Researcher: A glutamine on one strand of the target offers its backbone to two nanobody side chains at once. The target is a DUF4365 domain-containing protein from Rhizobiaceae.

Target sequence: MITVSHLQESLSIGYVTATAAAARINLSIKREHDYGVDGTFLAMAQRLQGIDADGNEEYRYVESGTKIDFQLKCTTNWEFRGANVAWKAKAQTYNDLVSRPAYAPLLLVLMCLPKDANDWLSATEQQLILKHCCYYAELTGPTLANENSSKLIEIPRANLLTPDAVLTLLSEMETKLAGMF

Starting nanobody: QVQLVESGGGLVQTGDSLRLSCAASGRTSSINGMGWFRQAPGKERELVAAIRWSNGRAYYADFAKGRFTISRDNAKNMLYLRMSSLKPEDTAVYYCAASRNRVGLLREEFYHYWGQGTQVTVSS

The predicted pose of the binder on its target:
């Protein structure tokens, strides 16, 4: 049997993989990451290649060049606080998330699991339910000097990681990076 | 296939306002974004503004921020560009464009359907 920690990680990767697939973007998952990056969302777009003999438009799917690195965390130790999800991050995790330059931010993706592992995955002939959801945040602020401390992170509940949220994040990153020329 | 027809171009004076319109027809359900591009004589075609069709989020080139407004009417399949405080350097052919892409709306190569353009001339 795999460990509980390994199970939590695998479920969170499953969530992100399904979300990226539904958004029709590429996903890169890193197996080893000494630098706090677990994966990357890679924007995809179609170029018109031409018109075939029947007059039908033909497209080529390409990477648009926009990407967002993320760190994937999984926890049972979270709570709702009004309009927010609250989670206490270790100082090193927080520092990694806030240390990236604005042109290459590190997105926090937080998988919020129920306390009871029996509630994590429910499978029937009709549906597969993975509880609860991932929430995302781009964190800013000063680093913590004490590496043995922790930081309470509050994420808006509206920052639910969905296919549309991923596409919005990538679209907004594209605008930021391009400047406008 | 999608067809785009621009209208509303013309000759105006510095400081004037002008509203461009673009009517989309055909398989418009495939459109996920639209934009306005312009090409001045001797220059490359450039993005003016783009709008994400699902939520109306707009993006503007720096020269357009604060002066131009892109908007849409989903019911009529219309795209608009309201241009105010016009300057001679805004003189160009303005093109309506549409994309099937959800992202990449700032890059000309990711637009699939184009109008024929409408001339805007701003005199001093």
């Amino acid at each position: 049997m795999i460990t509980v920690s390994h199970l939590q990680e695998s479920l969170s990767i499953g969530y992100v993989t399904a979300t990226a697939a539904a958004a029709r973007i590429n996903l890169s998952i890193k197996r080893e990451h000494d630098y706090g990056v677990d994966g990357t969302f890679l924007a995809m777009a179609q170029r018109l290649q031409g018109i075939d003999a029947d007059g039908n438009e033909e497209y080529r799917y390409v990477e648009s060049g926009t990407k967002i690195d993320f760190q994937l965390k999984c926890t049972t130790n979270w709570e709702f606080r009004g309009a927010n999800v609250a989670w206490k991050a270790k100082a090193q995790t927080y520092n990694d998330l806030v240390s990236r330059p604005a042109y290459a931010p590190l997105l926090l993706v937080l998988m919020c699991l129920p306390k009871d592992a029996n509630d994590w995955l429910s499978a029937t002939e009709q549906q597969l339910i993975l509880k609860h959801c991932c929430y995302y945040a781009e964190l800013t602020g000063p680093t913590l000097a004490n590496e043995n401390s922790s930081k309470l992170i509050e994420i808006p509940r509206a920052n639910l990681l969905t296919p549309d949220a991923v596409l919005t994040l990538l679209s907004e990153m594209e605008t930021k990076l391009a400047g406008m020329f | 296939q999608v067809q785009l027809v621009e209208s509303g171009g013309g000759l105006v004076q510095t400081g004037d306002s002008l509203r461009l319109s673009c009517a989309a027809s055909g398989r418009t359900s495939s459109i996920n974004g639209m934009g306005w591009f312009r090409q001045a004589p001797g220059k490359e075609r450039e993005l003016v503004a783009a709008i994400r069709w699902s939520n109306g989020r707009a993006y503007y080139a720096d020269f357009a921020k604060g002066r131009f407004t892109i908007s849409r009417d989903n019911a009529k399949n219309m795209l608009y560009l309201r241009m105010s405080s016009l300057k001679p350097e805004d003189t160009a052919v303005y093109y309506c464009a549409a994309s099937r892409n959800r992202v990449g709306l700032l890059r000309e190569e990711f637009y699939h359907y184009w109008g024929q353009g409408t001339q805007v001339t701003v005199s001093s």

What surrounds that glutamine?

Modeller: Gln46 lies near a helix bearing Leu167, Glu172 and Glu174. The binder's CDR3 spans strand and helix, while CDR2 meets the helix. Numbering is sequential along each chain, and the partners I name for a binder residue belong to the target. However plausible, these structures and binding effects are computed, not measured.

Researcher: In CDR3, Leu106 rests on Glu174, and Phe110 covers Ala45, Gln46, Arg47, Val62 and Ser64. Does L106R+F110Q reduce binding?

Modeller: Yes, predicted binding falls sharply, and no reliable pose emerges. Losing the broad aromatic contact may matter, but the mutations aren't separated.

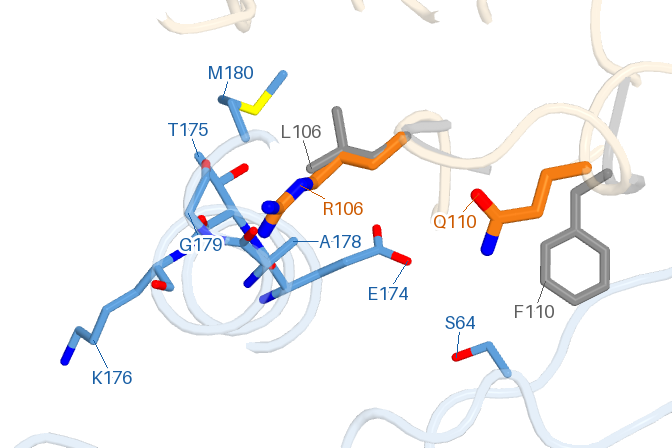
L106R+F110Q overlaid on the parent pose near target Ser64 and Glu174, with old side chains gray, new ones orange and target residues blue. The close-ups each come from a single predicted structure, whose polar contacts are dashed; the description keeps to bonds found in a majority of the models.

Researcher: What consequence does V103N have, where the CDR3 valine touches Leu167?

Modeller: Modelled binding becomes much weaker, with no dependable placement. A polar amide probably suits that greasy neighbour poorly.

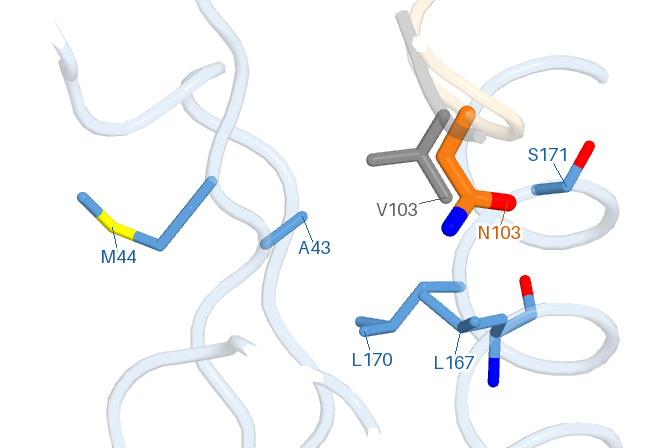
V103N overlaid on the parent pose near target Leu167 and Leu170.

Researcher: CDR3's Arg100 lies against the target's Tyr59, and Arg107 hydrogen-bonds to the Ser64 backbone. How would R100Q+R107E change the interaction?

Modeller: It is expected to weaken it greatly, leaving the pose uncertain. Both arginine contacts are at risk, and either could be responsible.

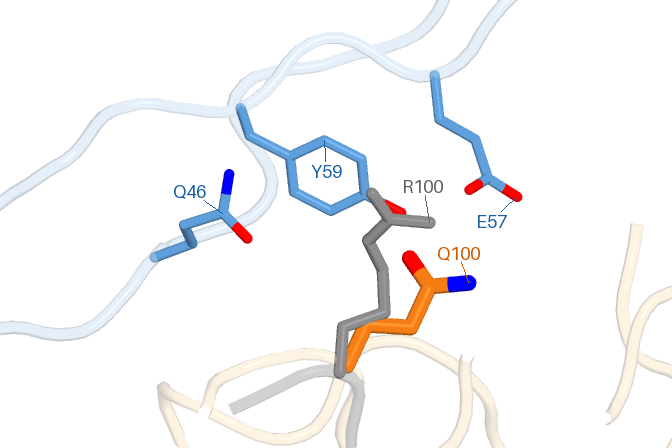
R100Q overlaid on the parent pose near target Gln46 and Tyr59.

Researcher: Also in CDR3, Asn101 touches Ala45 and Gln46, bonding to the latter's backbone, while Gly104's backbone bonds to Glu174. Does N101D+G104L reduce affinity?

Modeller: No, predicted affinity increases, and this becomes the parent sequence. The pose shifts: Asp101 keeps the backbone bond and adds another to Gln46, and Leu104's backbone bonds to Ser171. Binder Arg100 also gains a bond to Gln46, while binder Glu109 loses its salt bridge to Arg47. Tighter anchoring on Gln46 may help, though neither mutation can take sole credit.

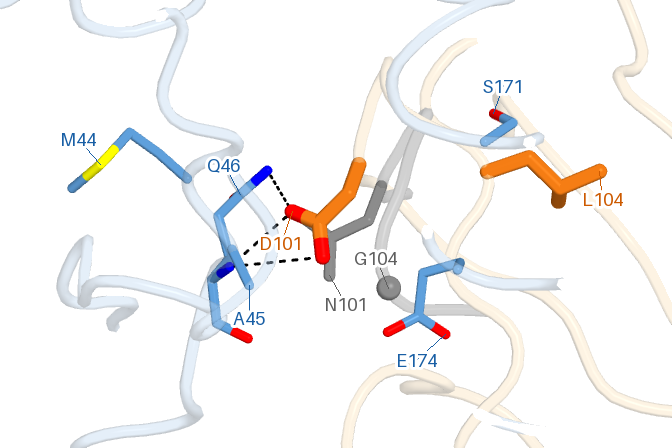
N101D+G104L near target Gln46, Ser171 and Glu174.

Researcher: CDR2's Arg52 now forms a salt bridge with Asp164 and hydrogen bonds with Thr168 and the Leu167 backbone. Should R52L be avoided?

Modeller: Yes, computed binding drops. Leucine merely grazes Ser171, and presumably cannot replace arginine's charge and hydrogen-bond donors.

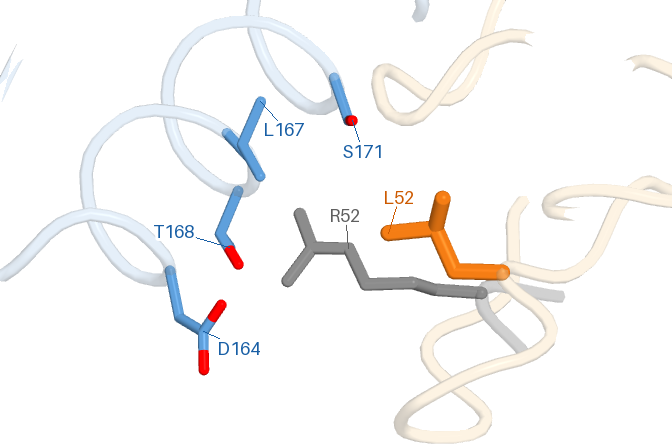
R52L near target Asp164, Leu167 and Thr168.

Researcher: Asp101 sits on Ala45 and bonds twice to Gln46. Does D101L undermine what the parent sequence does well?

Modeller: Yes, severely in the prediction, which finds no convincing pose. Leucine is similar in shape but has no polar tip, which this spot apparently needs.

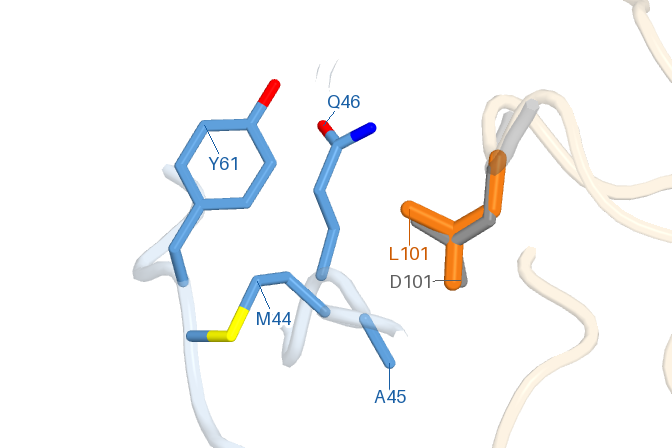
D101L overlaid on the parent pose near target Ala45 and Gln46.

Researcher: Does R100N reduce binding, given arginine's bond to Gln46 and contact with the target's Tyr59?

Modeller: Yes, by a large predicted margin. Asn100 bonds to Gln46 through its own backbone, but seems too short to lie along the tyrosine.

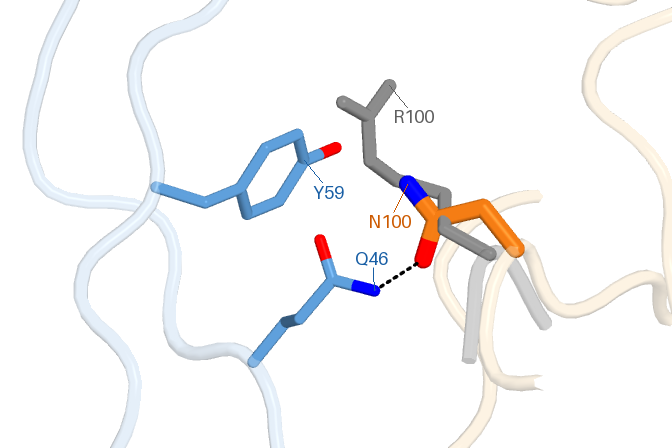
R100N near target Gln46 and Tyr59.

Researcher: What consequence does R100Y+L104I have? It replaces that same arginine and the leucine whose backbone bonds to Ser171.

Modeller: Computed binding becomes far weaker, without a trustworthy pose. A rigid ring may not mimic arginine, or isoleucine's branching may strain the loop.

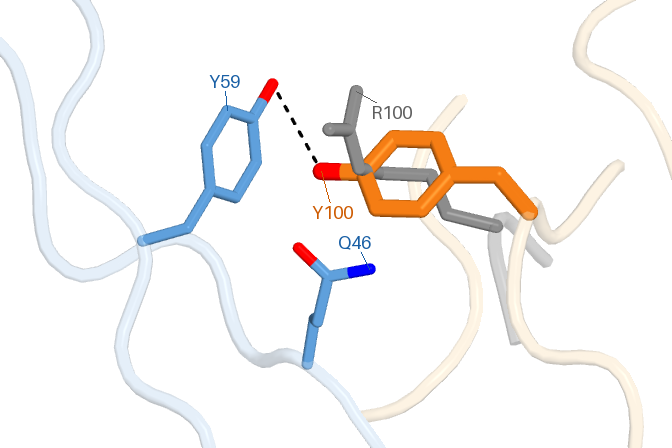
R100Y near target Gln46 and Tyr59.

Researcher: How would R100L+L104G, at those same contacts, change the interaction?

Modeller: It should weaken it greatly, as the prediction settles on no pose. Leu100's side chain cannot hydrogen-bond, and glycine may loosen the loop; their shares are unclear.

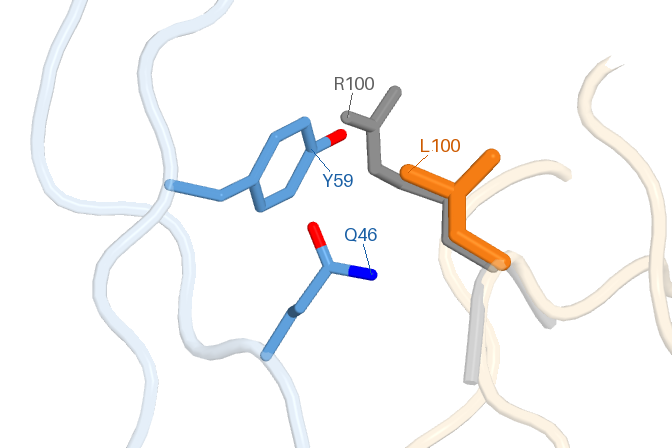
R100L near target Gln46 and Tyr59.

Researcher: Leu105 in CDR3 touches Thr66 and Glu174. Does L105Y reduce affinity?

Modeller: No, modelled affinity rises, making this the parent sequence. Tyr105 lies against Ala45, Ser64 and Glu174 and hydrogen-bonds to Ser64 and the Met44 backbone. A ring with a hydroxyl seems to fit this partly polar space, although binder Asp101 gives up one Gln46 bond and binder Val103 leaves Leu167.

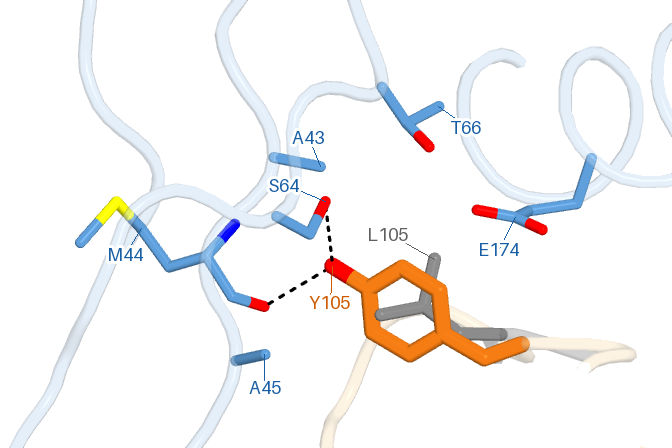
L105Y near target Met44, Ser64 and Glu174.

Researcher: CDR2's Arg57 touches Thr168 and forms a salt bridge with Glu172. Should R57L be avoided?

Modeller: No, it boosts predicted binding and joins the parent sequence. Leu57 nestles against Ser171 and Glu172, binder Asn55 bonds to Thr168, and binder Tyr59 reaches Ala178. A closer fit of CDR2 to the helix may outweigh this lost salt bridge and another between binder Arg107 and Glu174.

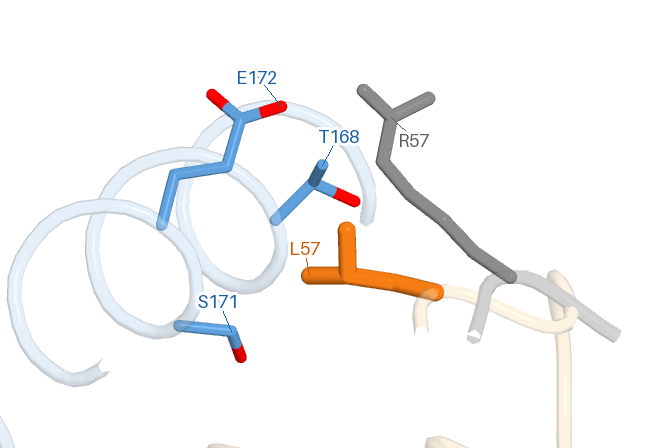
R57L near target Thr168, Ser171 and Glu172.

Researcher: CDR1's Arg27 just brushes Asn56, while Tyr105 bonds to Met44 and Ser64. Does R27K+Y105H undermine the parent sequence?

Modeller: Yes, modelled binding declines. Lys27 makes no lasting contact, and His105 keeps Met44 and Ala45 but loses Ser64 and Glu174. The smaller ring is the likelier cause, though it isn't isolated.

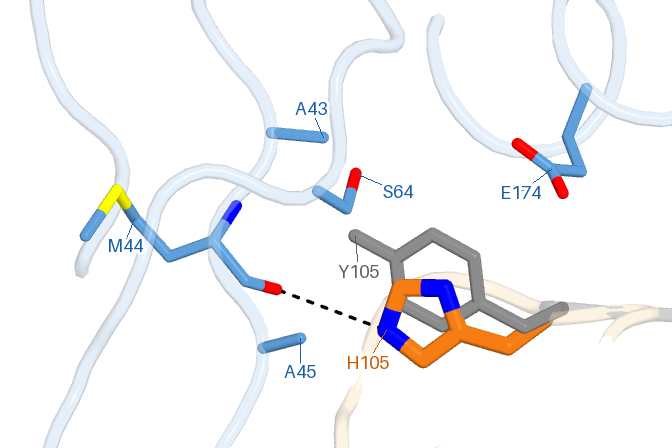
Y105H near target Met44, Ser64 and Glu174.

Researcher: Arg100 now bonds twice to Gln46 and still lies on the target's Tyr59. Does R100Q alone reduce binding?

Modeller: Yes, the prediction is weaker. Gln100 hydrogen-bonds to that tyrosine but releases Gln46, and binder Tyr113 loses Glu57. Arginine's length and polar tip appear to serve both partners at once.

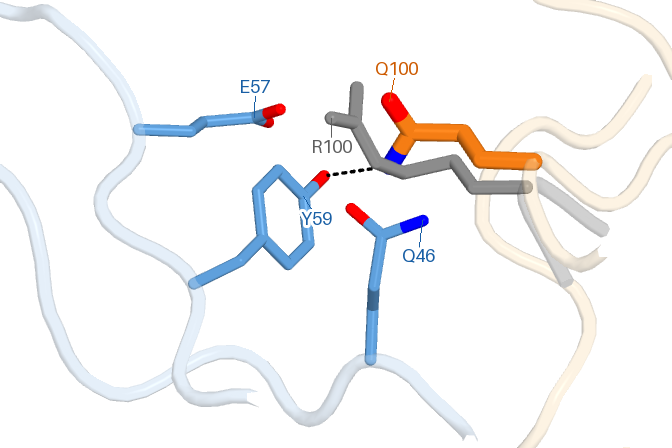
R100Q near target Gln46, Glu57 and Tyr59.

Researcher: Asp101 holds Ala45 and the Gln46 backbone, and Phe110 covers Ala45 and Ser64. What consequence does D101Q+F110L have?

Modeller: Predicted binding becomes much weaker. Gln101 keeps both contacts, but Leu110 hardly reaches Ala45, binder Tyr105 leaves it, and binder Arg100 loses a Gln46 bond. Either the longer side chain or the missing ring could unsettle this cluster.

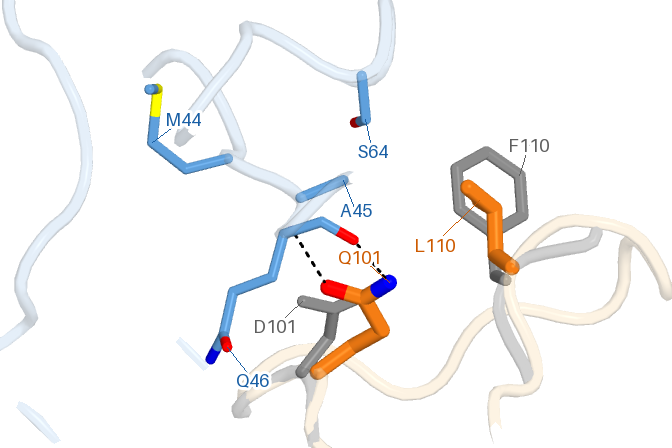
D101Q+F110L near target Ala45, Gln46 and Ser64.

Researcher: How would D101P+Y105I change the interaction, replacing the residues bonded to the Gln46 and Met44 backbones?

Modeller: It is predicted to weaken it drastically, with no credible pose. Neither new side chain can make those bonds, and proline may also distort the loop.

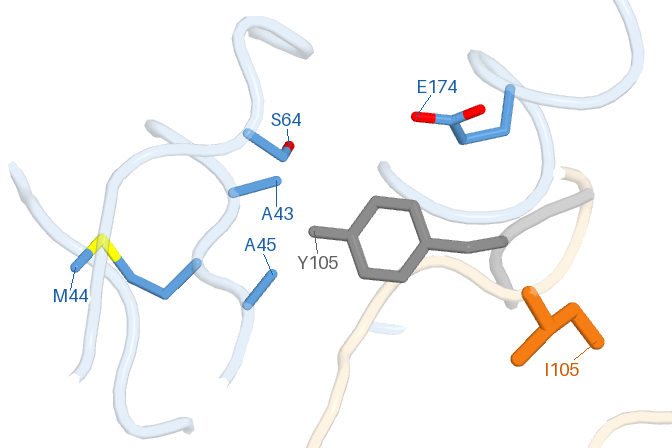
Y105I overlaid on the parent pose near target Met44 and Ser64.

Researcher: Does D101E, at that Ala45 and Gln46 contact, reduce affinity?

Modeller: Yes, computed affinity decreases. Glu101 retains both contacts, yet binder Arg100 loses the target's Tyr59 and one Gln46 bond, and binder Tyr113 loses Glu57. The extra methylene probably nudges its neighbours out of place.

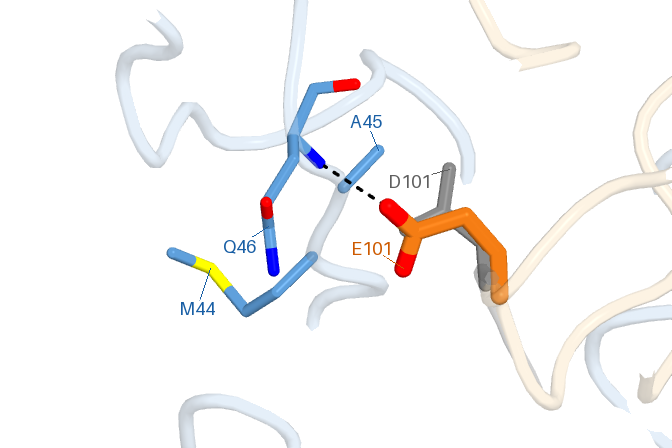
D101E near target Ala45 and Gln46.

Researcher: Which design comes out best overall?

Modeller: The one carrying R57L+N101D+G104L+L105Y, with a confidently modelled interface and far better predicted binding than the start.

Final nanobody: QVQLVESGGGLVQTGDSLRLSCAASGRTSSINGMGWFRQAPGKERELVAAIRWSNGLAYYADFAKGRFTISRDNAKNMLYLRMSSLKPEDTAVYYCAASRDRVLYLREEFYHYWGQGTQVTVSS

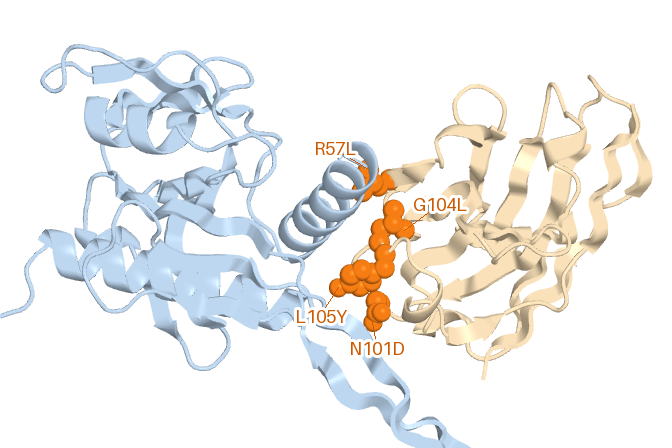
The final complex, with the target pale blue, the binder pale orange and side chains changed from the start as orange spheres.

Researcher: What does this target want from a binder?

Modeller: Around the target's Gln46, the predictions favor binder Arg100, a short polar residue at 101, and Tyr105 bridging Met44, Ser64 and Glu174. Binder His112 and Tyr113 add hydrogen bonds along the strands. Facing the helix, they favor Arg52 for the target's Asp164 and nonpolar side chains at binder positions 57 and 103. Leu104 and Phe110 are reasonable to keep, though neither is changed alone. The predictions argue against replacing Arg100, making 101 longer or greasy, making 103 polar, or stripping Arg52 of its polar tip.